# Mutations at the interface between an antibody Fv and an XRE family regulator

An aspartate on a loop of the target, an XRE family transcriptional regulator from Chloroflexota, pairs with both a lysine and an arginine of the starting antibody Fv. Around it lie a helical valine and several charged side chains. All structures and binding outcomes described here are computational predictions, and none comes from an assay.

Target sequence: MNSHLRILIAQKELRERRRLSVRVIAEESGASRSAIERLMNNTIREVPLDDLARLCVWLDCQPGDILRLEPLPEEPAR

Starting Fv: VH: QITLKESGPTLVKPTQTLTLTCTFSGFSASDPNLKVSWIRQPPGKALEWLASIWGPDRKFNNPSLKSRLTVTKDTSKNQVVLTMTNMDPVDTATYYCARRMFNIHTKELRFIWGQGTLVTVSS VL: DIQMTQSPSSLSTSVGDRVTITCRASQDISYLLAWYQQKPGKAPKLLIYAADNLESGVASRFSGSGSGTDFTFTISSLQPEDVATYFCQQYSVLSKTFGQGTKLEIK

Computed backbone of the complex, before any changes:
């Protein structure tokens, strides 16, 4: 299981033309900083469902957009 | 098709509490990605955001009004409810509920508004 | 609170004319600005999001530009059905705020 949160954050940064620090992500989403950091670093083995839900709502995505069985995309995407 | 409809009293006396209901069709109040806002518009004036509720449990109130506002959801009735205390004639406005949707894959933003309900505050 | 100052408050012009409406934000909102059209007795209709992205089904004579604090909405050639009130909305922060509106009329 791989976390794609870093990719989704990067896409949101490009779309909104701003930087999203862990502090800003936590403030806006309501997810815990610990869960965000572990998902960003792809080191998580457990995630509280409430933190995942808050990130999904803030990102306008589904859990399967964050948590995937496939490796992180490599550049360049087609 | 997604729709929202506001309902509640059309006339309220000063100091009373207003309760408005937003009823959904085409989606569920229990949806974890729910993003619903209450917005009002005094006659001939600008729109003012009041409060939002995001699933599963995140709520935001306009800081200038936050002690007066409560937003809750009633999943059994597929509704979001706004309560606003201590009404004053300056609170006379059309009240809207609206749902924000953004598709992360297509990048499309939708903001679906109810038709609005006029609430008049007078003695 | 992010204040949105919209100009002009009203505008009367002729069919076929170019219309320009501006919004200024009290702080940097990046590109997180929407433009709406509202006709009397109706809910607002989204025309433009992210400052310059045209909503699906909206006529190509409508456009937007700007970033940061200064934003412009343009109707390239005014049509009779464009008589309405137009306003901007910032969604950069969780507290959404709106411009006061520009009432557009045909003289």
């Amino acid at each position: 299981m791989n976390s794609h949160l870093r990719i989704l954050i990067a896409q949101k940064e490009l779309r909104e033309r701003r930087r999203l620090s862990v502090r800003v992500i936590a403030e806006e989403s309501g997810a815990s900083r610990s869960a965000i950091e572990r998902l960003m670093n792809n080191t998580i083995r457990e995630v509280p469902l409430d933190d995942l839900a808050r990130l999904c709502v803030w990102l306008d995505c589904q859990p399967g957009d964050i948590l995937r069985l496939e490796p992180l995309p490599e550049e360049p995407a087609r | 098709q997604i729709t929202l409809k506001e309902s509640g009293p059309t006339l309220v006396k000063p100091t009373q509490t207003l309760t408005l209901t937003c009823t959904f069709s085409g989606f569920s109040a229990s949806d974890p990605n729910l993003k619903v806002s209450w917005i009002r518009q005094p006659p001939g004036k600008a729109l003012e955001w009041l409060a939002s509720i995001w699933g599963p449990d995140r709520k935001f109130n306009n800081p200038s009004l936050k002690s007066r506002l409560t937003v809750t959801k009633d999943t059994s009735k597929n509704q979001v409810v706004l309560t606003m205390t201590n009404m004053d004639p300056v609170d006379t406005a059309t009240y809207y509920c609206a749902r924000r949707m953004f598709n992360i894959h297509t990048k499309e933003l939708r903001f679906i508004w109810g038709q609005g309900t006029l609430v008049t505050v007078s003695s | 609170d992010i204040q949105m100052t919209q100009s002009p408050s009203s505008l009367s012009t002729s069919v076929g004319d170019r219309v320009t409406i501006t919004c200024r934000a009290s702080q940097d909102i990046s590109y997180l600005l929407a433009w709406y059209q509202q006709k009397p007795g109706k809910a607002p209709k989204l025309l433009i999001y992210a400052a310059d992205n045209l909503e699906s089904g909206v006529a190509s004579r409508f456009s937007g530009s700007g970033s940061g604090t200064d934003f412009t909405f343009t109707i390239s050639s005014l049509q009779p059905e464009d008589v309405a009130t137009y306003f901007c909305q910032q969604y950069s922060v969780l507290s959404k705020t709106f411009g006061q509106g520009t009432k557009l009329e045909i003289k």

The prefixes H: and L: mark the binder's heavy and light chains, while unprefixed residues belong to the target. Numbering is sequential along each chain and follows no antibody scheme. Each candidate is made from, and compared with, the best design so far, called the parent.

## H:W54I

H:Trp54, in CDR-H2, rests against Val57. Carrying H:W54I, the binder is predicted to bind worse than the parent, which is retained. The candidate has no reliable pose, but isoleucine probably covers the valine less fully than the broad indole ring does.

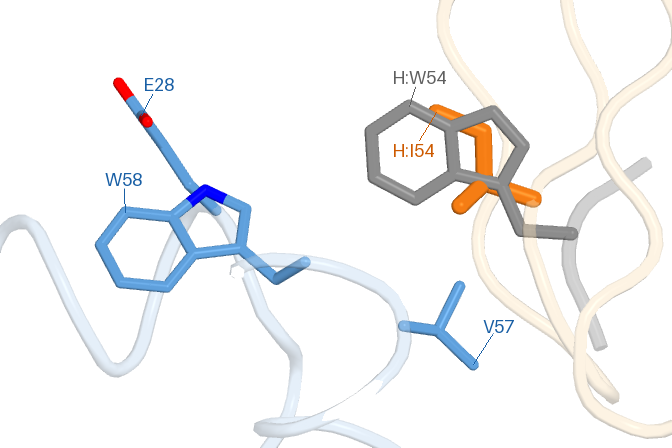
H:W54I near Glu28, Val57 and Trp58, with the old side chain gray, the new one orange and target residues blue. These views use one predicted model apiece and draw its polar contacts as dashes; a bond that most other predictions lack is treated as absent in the text.

## L:L94Q

L:Leu94, in CDR-L3, only grazes Glu28. The computed effect of L:L94Q on binding is essentially null, and the parent stays. Glutamine remains equally peripheral, which may explain the tolerance, although H:His105 loses its hydrogen bond to Asp65.

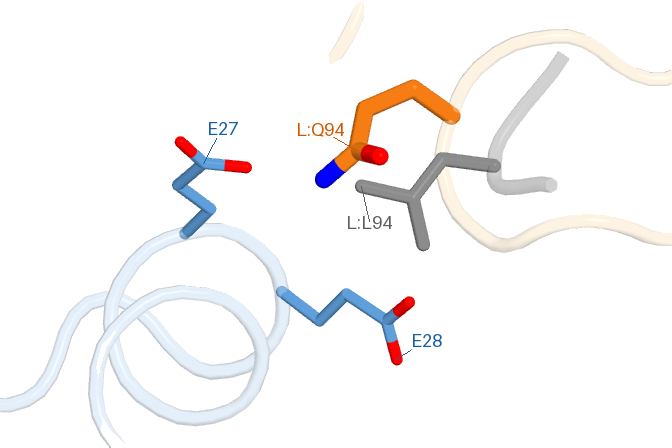
L:L94Q beside Glu27 and Glu28.

## H:K35V

H:Lys35, in CDR-H1, lies against Val57, hydrogen-bonds to its backbone and forms a salt bridge with the loop aspartate, Asp60. After H:K35V, predicted affinity is far lower, and the mutation is dropped. No dependable complex emerges, but valine lacks the reach and charge for either polar interaction, which likely explains the loss.

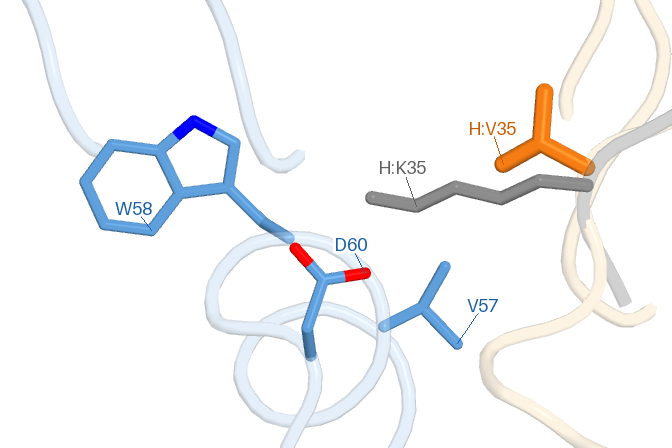
H:K35V overlaid on the parent's pose, near Val57, Trp58 and Asp60.

## H:F102L

H:Phe102, in CDR-H3, contacts Arg15 and Asp60. Put simply, H:F102L leaves the modelled binder sticking about as tightly as before, so the parent stands. Leucine keeps only Asp60, while L:Tyr31 picks up Arg15 and H:Arg58 loses Ser29. An aromatic ring appears dispensable here.

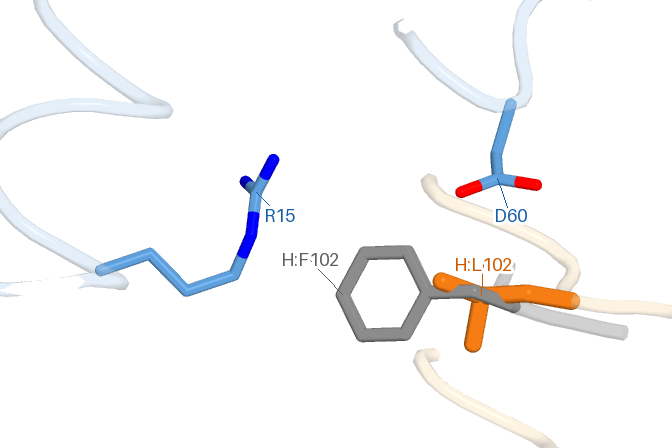
H:F102L beside Arg15 and Asp60.

## H:K35L + H:D57W + L:S30Y + L:L32N

H:Lys35 holds Val57 and Asp60, and H:Asp57 in CDR-H2 pairs with Arg54. In CDR-L1, L:Ser30 hydrogen-bonds to the backbone of Glu16 and Arg17, while L:Leu32 touches Glu16. Carrying all four mutations, the binder is predicted to bind far worse, and none is kept. Its placement is uncertain. Removing two salt bridges is a plausible cause, though the individual effects cannot be separated.

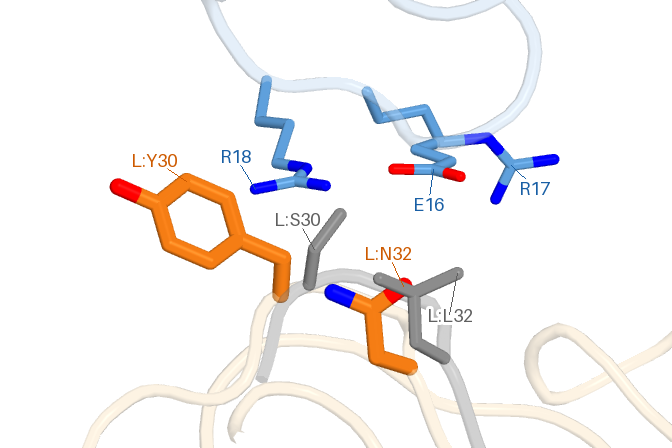
L:S30Y + L:L32N overlaid on the parent's pose, near Glu16, Arg17 and Arg18.

## L:S30M

Here L:Ser30, with its hydrogen bonds to Glu16 and Arg17, changes alone. The computed effect of L:S30M is strongly unfavorable, and serine stays. The geometry is unresolved, but a long side chain may not fit so close to the target's backbone.

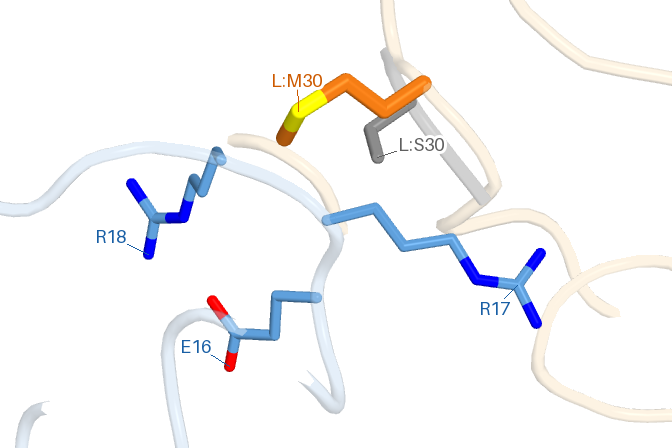
L:S30M overlaid on the parent's pose, near Glu16, Arg17 and Arg18.

## H:R100K + H:I104F + L:Y31F + L:L94P

In CDR-H3, H:Arg100 forms the second salt bridge to Asp60 and H:Ile104 touches Cys61. L:Tyr31 lies against Arg17, and L:Leu94 brushes Glu28. After these mutations, predicted affinity is lower, and the set is discarded. With no trustworthy pose, the cause remains open: lysine might reproduce arginine's pairing poorly, or proline might distort CDR-L3.

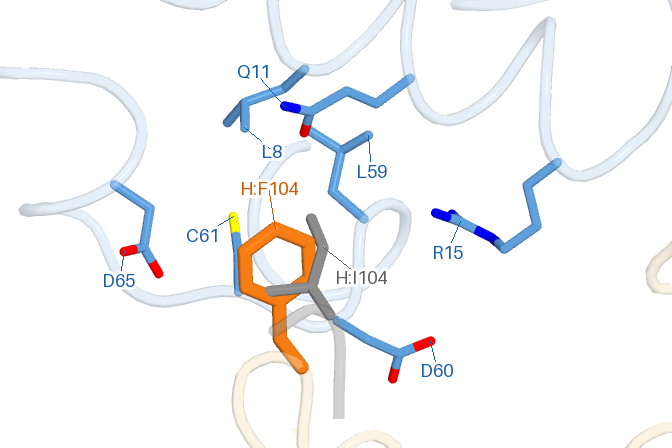
H:I104F among Leu8, Arg15, Asp60, Cys61 and Asp65.

## H:W54V + H:P56L + H:R58Q

All three positions lie in CDR-H2. H:Trp54 meets Val57, H:Pro56 meets Ala53, and H:Arg58 runs along Ser29 and Gly30 while hydrogen-bonding to the backbone of Glu27 and Glu28. Together, the mutations are expected to make the binder stick far less tightly, so the parent remains. No pose is convincing. Shrinking H:Trp54, already costly with isoleucine, may account for part of the loss.

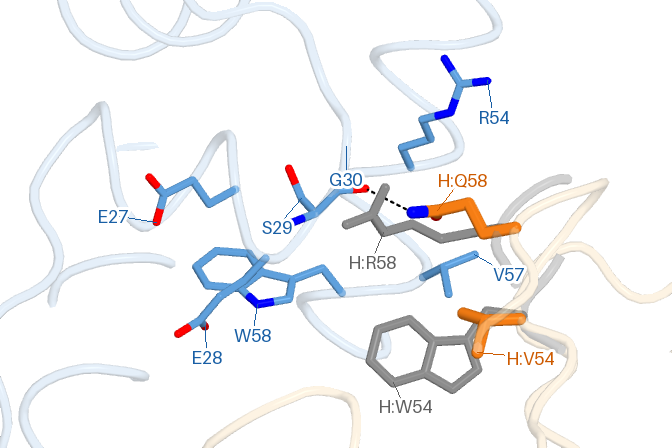
H:W54V + H:R58Q near Glu27, Glu28, Ser29, Gly30 and Val57.

## H:P32L + H:R58I + L:S30G

H:Pro32, in CDR-H1, scarcely reaches Val57, whereas H:Arg58 bonds to the backbone of Glu27 and Glu28, and L:Ser30 to that of Glu16 and Arg17. Carrying these mutations, the binder is predicted to bind better and becomes the parent.

H:Leu32 now contacts Ala53, H:Ile58 contacts Arg54, and H:Pro56 gains Val57. L:Gly30 merely skims Arg17. Both sets of backbone hydrogen bonds disappear, as does the salt bridge from H:Asp57 to Arg54. Added packing along the target helix may outweigh these losses, but no single mutation can be credited.

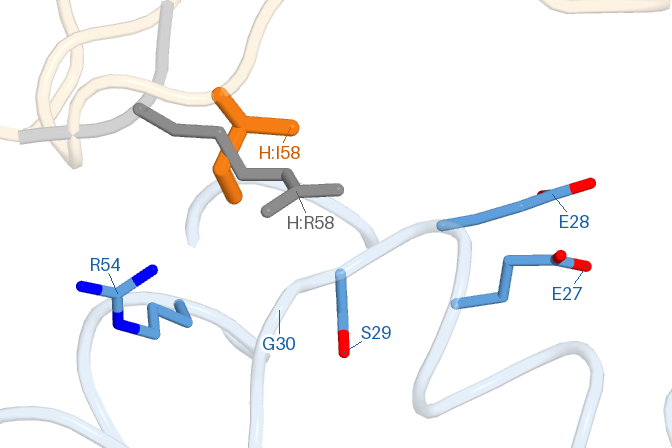
H:R58I with Glu27, Glu28, Ser29, Gly30 and Arg54.

## H:K35Y + H:P56D + L:S92R

In this parent, H:Lys35 still engages Val57 and Asp60, H:Pro56 rests on Arg54 and Val57, and L:Ser92 in CDR-L3 lightly touches Glu16. The combined effect on binding is computed to be strongly unfavorable, and the set is rejected. The complex cannot be placed reliably. Losing the lysine's charge is a likely contributor, as with H:K35V.

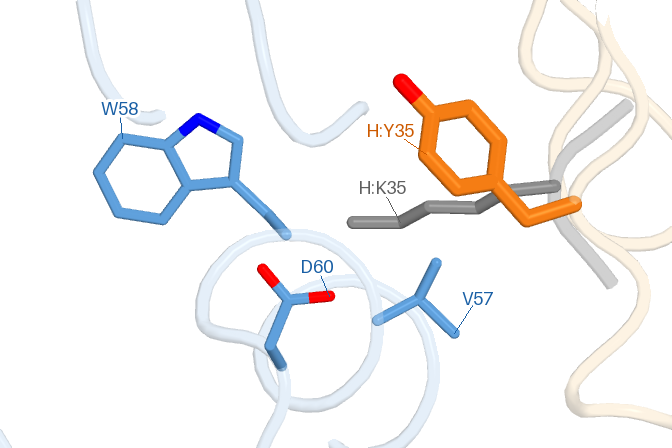
H:K35Y overlaid on the parent's pose, near Val57, Trp58 and Asp60.

## H:K35I

This candidate replaces only H:Lys35, the partner of Val57 and Asp60. After H:K35I, predicted affinity is far lower, and lysine is kept. Although the pose is uncertain, the result suggests that hydrocarbon alone cannot substitute for a charged hydrogen-bond donor here.

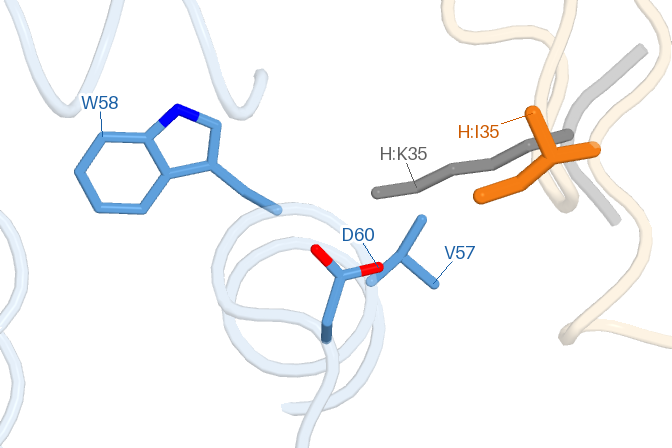
H:K35I overlaid on the parent's pose, near Val57, Trp58 and Asp60.

## L:V93P

L:Val93, in CDR-L3, makes no consistent contact with the target. Put simply, L:V93P is predicted to make the binder stick far more tightly, and this candidate becomes the parent.

Proline settles against Glu28. In CDR-L1, L:Tyr31 gains packing and a backbone-to-backbone hydrogen bond with Glu16, and L:Leu32 reaches Arg18. Meanwhile, H:His105 loses its bond to Asp65. Because proline restricts backbone rotation, it may hold CDR-L3 in a shape that seats the light chain more closely.

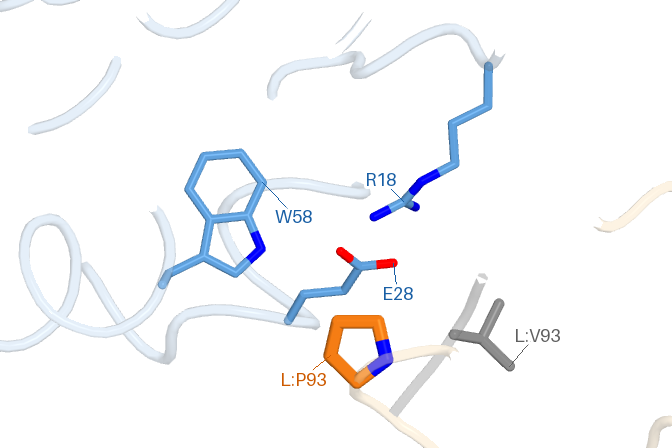
L:V93P near Arg18, Glu28 and Trp58, with the previous binder overlaid on the new pose.

## H:P56W + H:I104D + L:L32W

H:Pro56 now contacts Ala53, Arg54 and Val57, H:Ile104 contacts Asp60 and Cys61, and L:Leu32 contacts Glu16 and Arg18. Carrying the three mutations, the binder is predicted to bind far worse, and the parent is unchanged. No credible pose is available. Aspartate could be repelled by Asp60, and added bulk could crowd the interface.

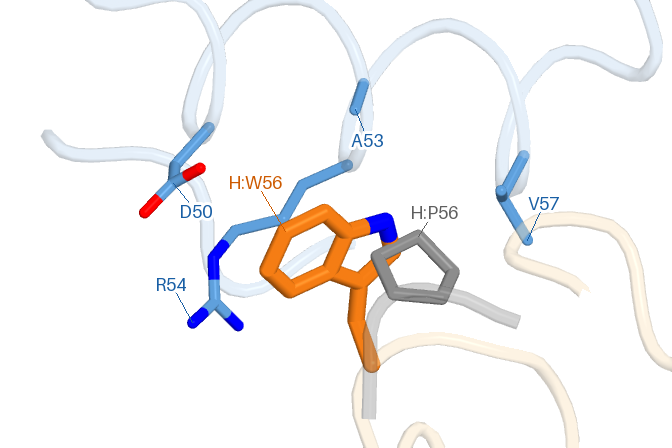
H:P56W beside Asp50, Ala53, Arg54 and Val57.

## H:R100N + H:I104V + L:G30L + L:L94Y

H:Arg100 pairs with Asp60, and H:Ile104 covers Asp60 and Cys61. L:Gly30 grazes Glu16 and Arg17, while L:Leu94 now lies against Glu27 and Glu28. The computed effect of the set is strongly unfavorable, so it is not carried forward. Its contacts are unresolved, but plausible causes include removing a charged partner of Asp60 and enlarging L:Gly30.

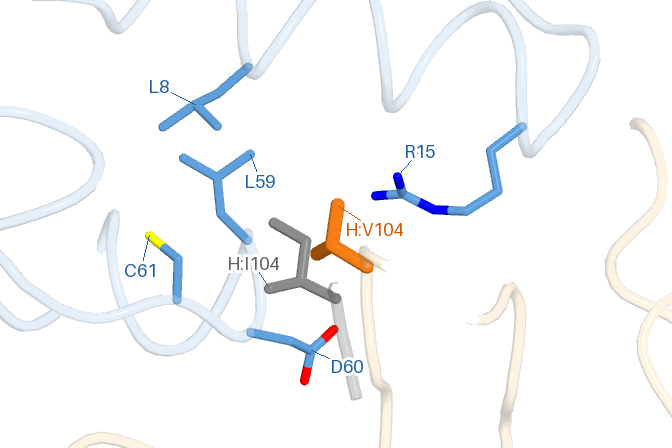
H:I104V overlaid on the parent's pose, near Leu8, Asp60 and Cys61.

## H:P56L + H:I58R + H:I104F + L:Y31A

H:Pro56 sits on Ala53, Arg54 and Val57, H:Ile58 on Arg54, and H:Ile104 on Asp60 and Cys61. L:Tyr31 touches Glu16 and Arg17 and shares a backbone hydrogen bond with Glu16. After these mutations, predicted affinity is higher, and the candidate becomes the parent.

H:Leu56 keeps Ala53 and Arg54. The restored H:Arg58 returns to Ser29 and Gly30 and bonds to the Glu27 backbone. H:Phe104 adds Leu8 and Asp65, while L:Ala31 preserves the tyrosine's contacts. Broader packing and the recovered hydrogen bond may together offset a new, potentially repulsive approach of H:Lys107 to Arg15. H:P56L and H:I104F also occur in rejected sets, showing how little a group's outcome says about each member.

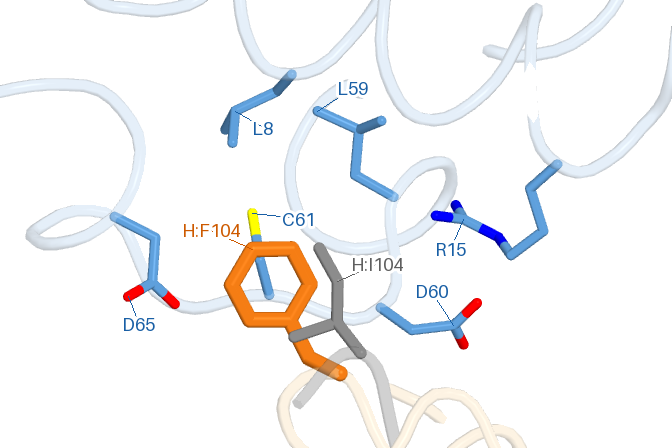
H:I104F among Leu8, Asp60, Cys61 and Asp65.

## H:L56W

H:Leu56 lies against Ala53 and Arg54. With H:L56W, the binder is expected to stick much as before, and leucine stays. Tryptophan keeps both contacts and adds packing and a hydrogen bond with Asp50. The extra contacts do not explain the unchanged outcome, though the cost of displacing water might cancel their benefit.

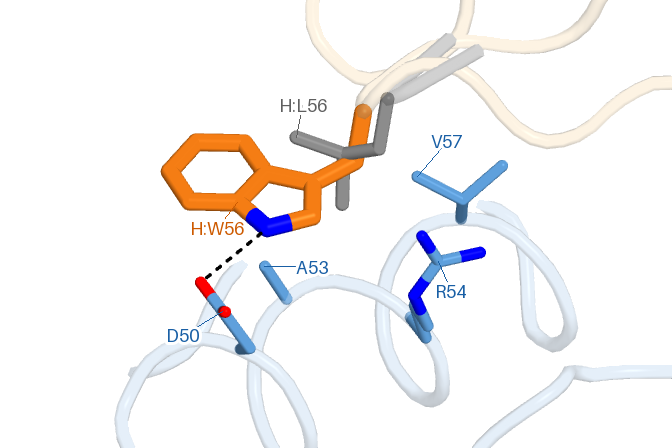
H:L56W beside Asp50, Ala53, Arg54 and Val57.

## H:L56F + H:R58L + H:F104I + L:A31G

H:Leu56 contacts Ala53 and Arg54, H:Arg58 engages Glu27, Ser29 and Gly30, H:Phe104 spans Leu8, Asp60, Cys61 and Asp65, and L:Ala31 meets Glu16 and Arg17. Carrying these mutations, the binder is predicted to bind worse, and the parent is retained.

H:Phe56 adds Asp50, but H:Leu58 keeps only Ser29, H:Ile104 only Cys61, and L:Gly31 only its backbone bond to Glu16. Thinner contact at three positions probably outweighs the gain.

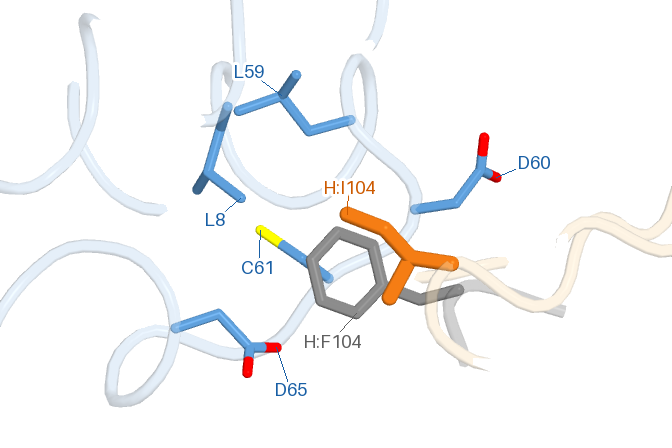
H:F104I among Leu8, Asp60, Cys61 and Asp65.

## The resulting design and the target's preferences

The best design overall is the candidate produced by H:P56L + H:I58R + H:I104F + L:Y31A. It differs from the start by H:P32L + H:P56L + H:I104F + L:S30G + L:Y31A + L:V93P and is predicted to bind far better, with a confidently modelled interface.

Final Fv: VH: QITLKESGPTLVKPTQTLTLTCTFSGFSASDLNLKVSWIRQPPGKALEWLASIWGLDRKFNNPSLKSRLTVTKDTSKNQVVLTMTNMDPVDTATYYCARRMFNFHTKELRFIWGQGTLVTVSS VL: DIQMTQSPSSLSTSVGDRVTITCRASQDIGALLAWYQQKPGKAPKLLIYAADNLESGVASRFSGSGSGTDFTFTISSLQPEDVATYFCQQYSPLSKTFGQGTKLEIK

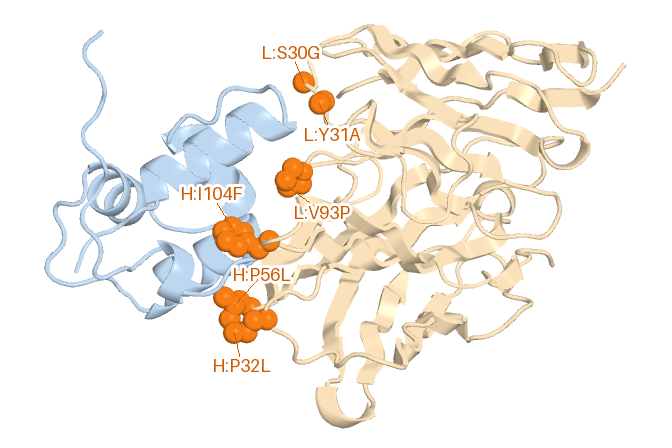
The final complex, with the target pale blue, the binder pale orange and side chains that differ from the start as orange spheres.

The predictions favor positive charge at Asp60 with packing around it. H:Lys35 has the clearest support, since every candidate replacing it fares far worse. H:Arg100 shares the aspartate, although it is never mutated alone. Nearby, the models prefer the broad ring of H:Trp54 over Val57 and Trp58, and accept leucine for H:Phe102 or tryptophan for H:Leu56. The wide reach of H:Phe104 and the hydrogen bond from H:Arg58 to the target's backbone have support only in combinations.

In the light chain, the predictions favor a rigid L:Pro93 against Glu28 and a small residue, L:Gly30 or L:Ser30, beside Glu16 and Arg17. L:Ala31 bonds through its backbone without needing a ring. L:Leu32 and L:Leu94 supply further packing, while the unmutated L:Asp52 and L:Gly66 engage Arg17.

The computed outcomes argue against hydrophobic replacements for H:Lys35, a smaller side chain at H:Trp54 and bulk at L:Gly30. More tentatively, they also disfavor placing an acidic side chain next to Asp60.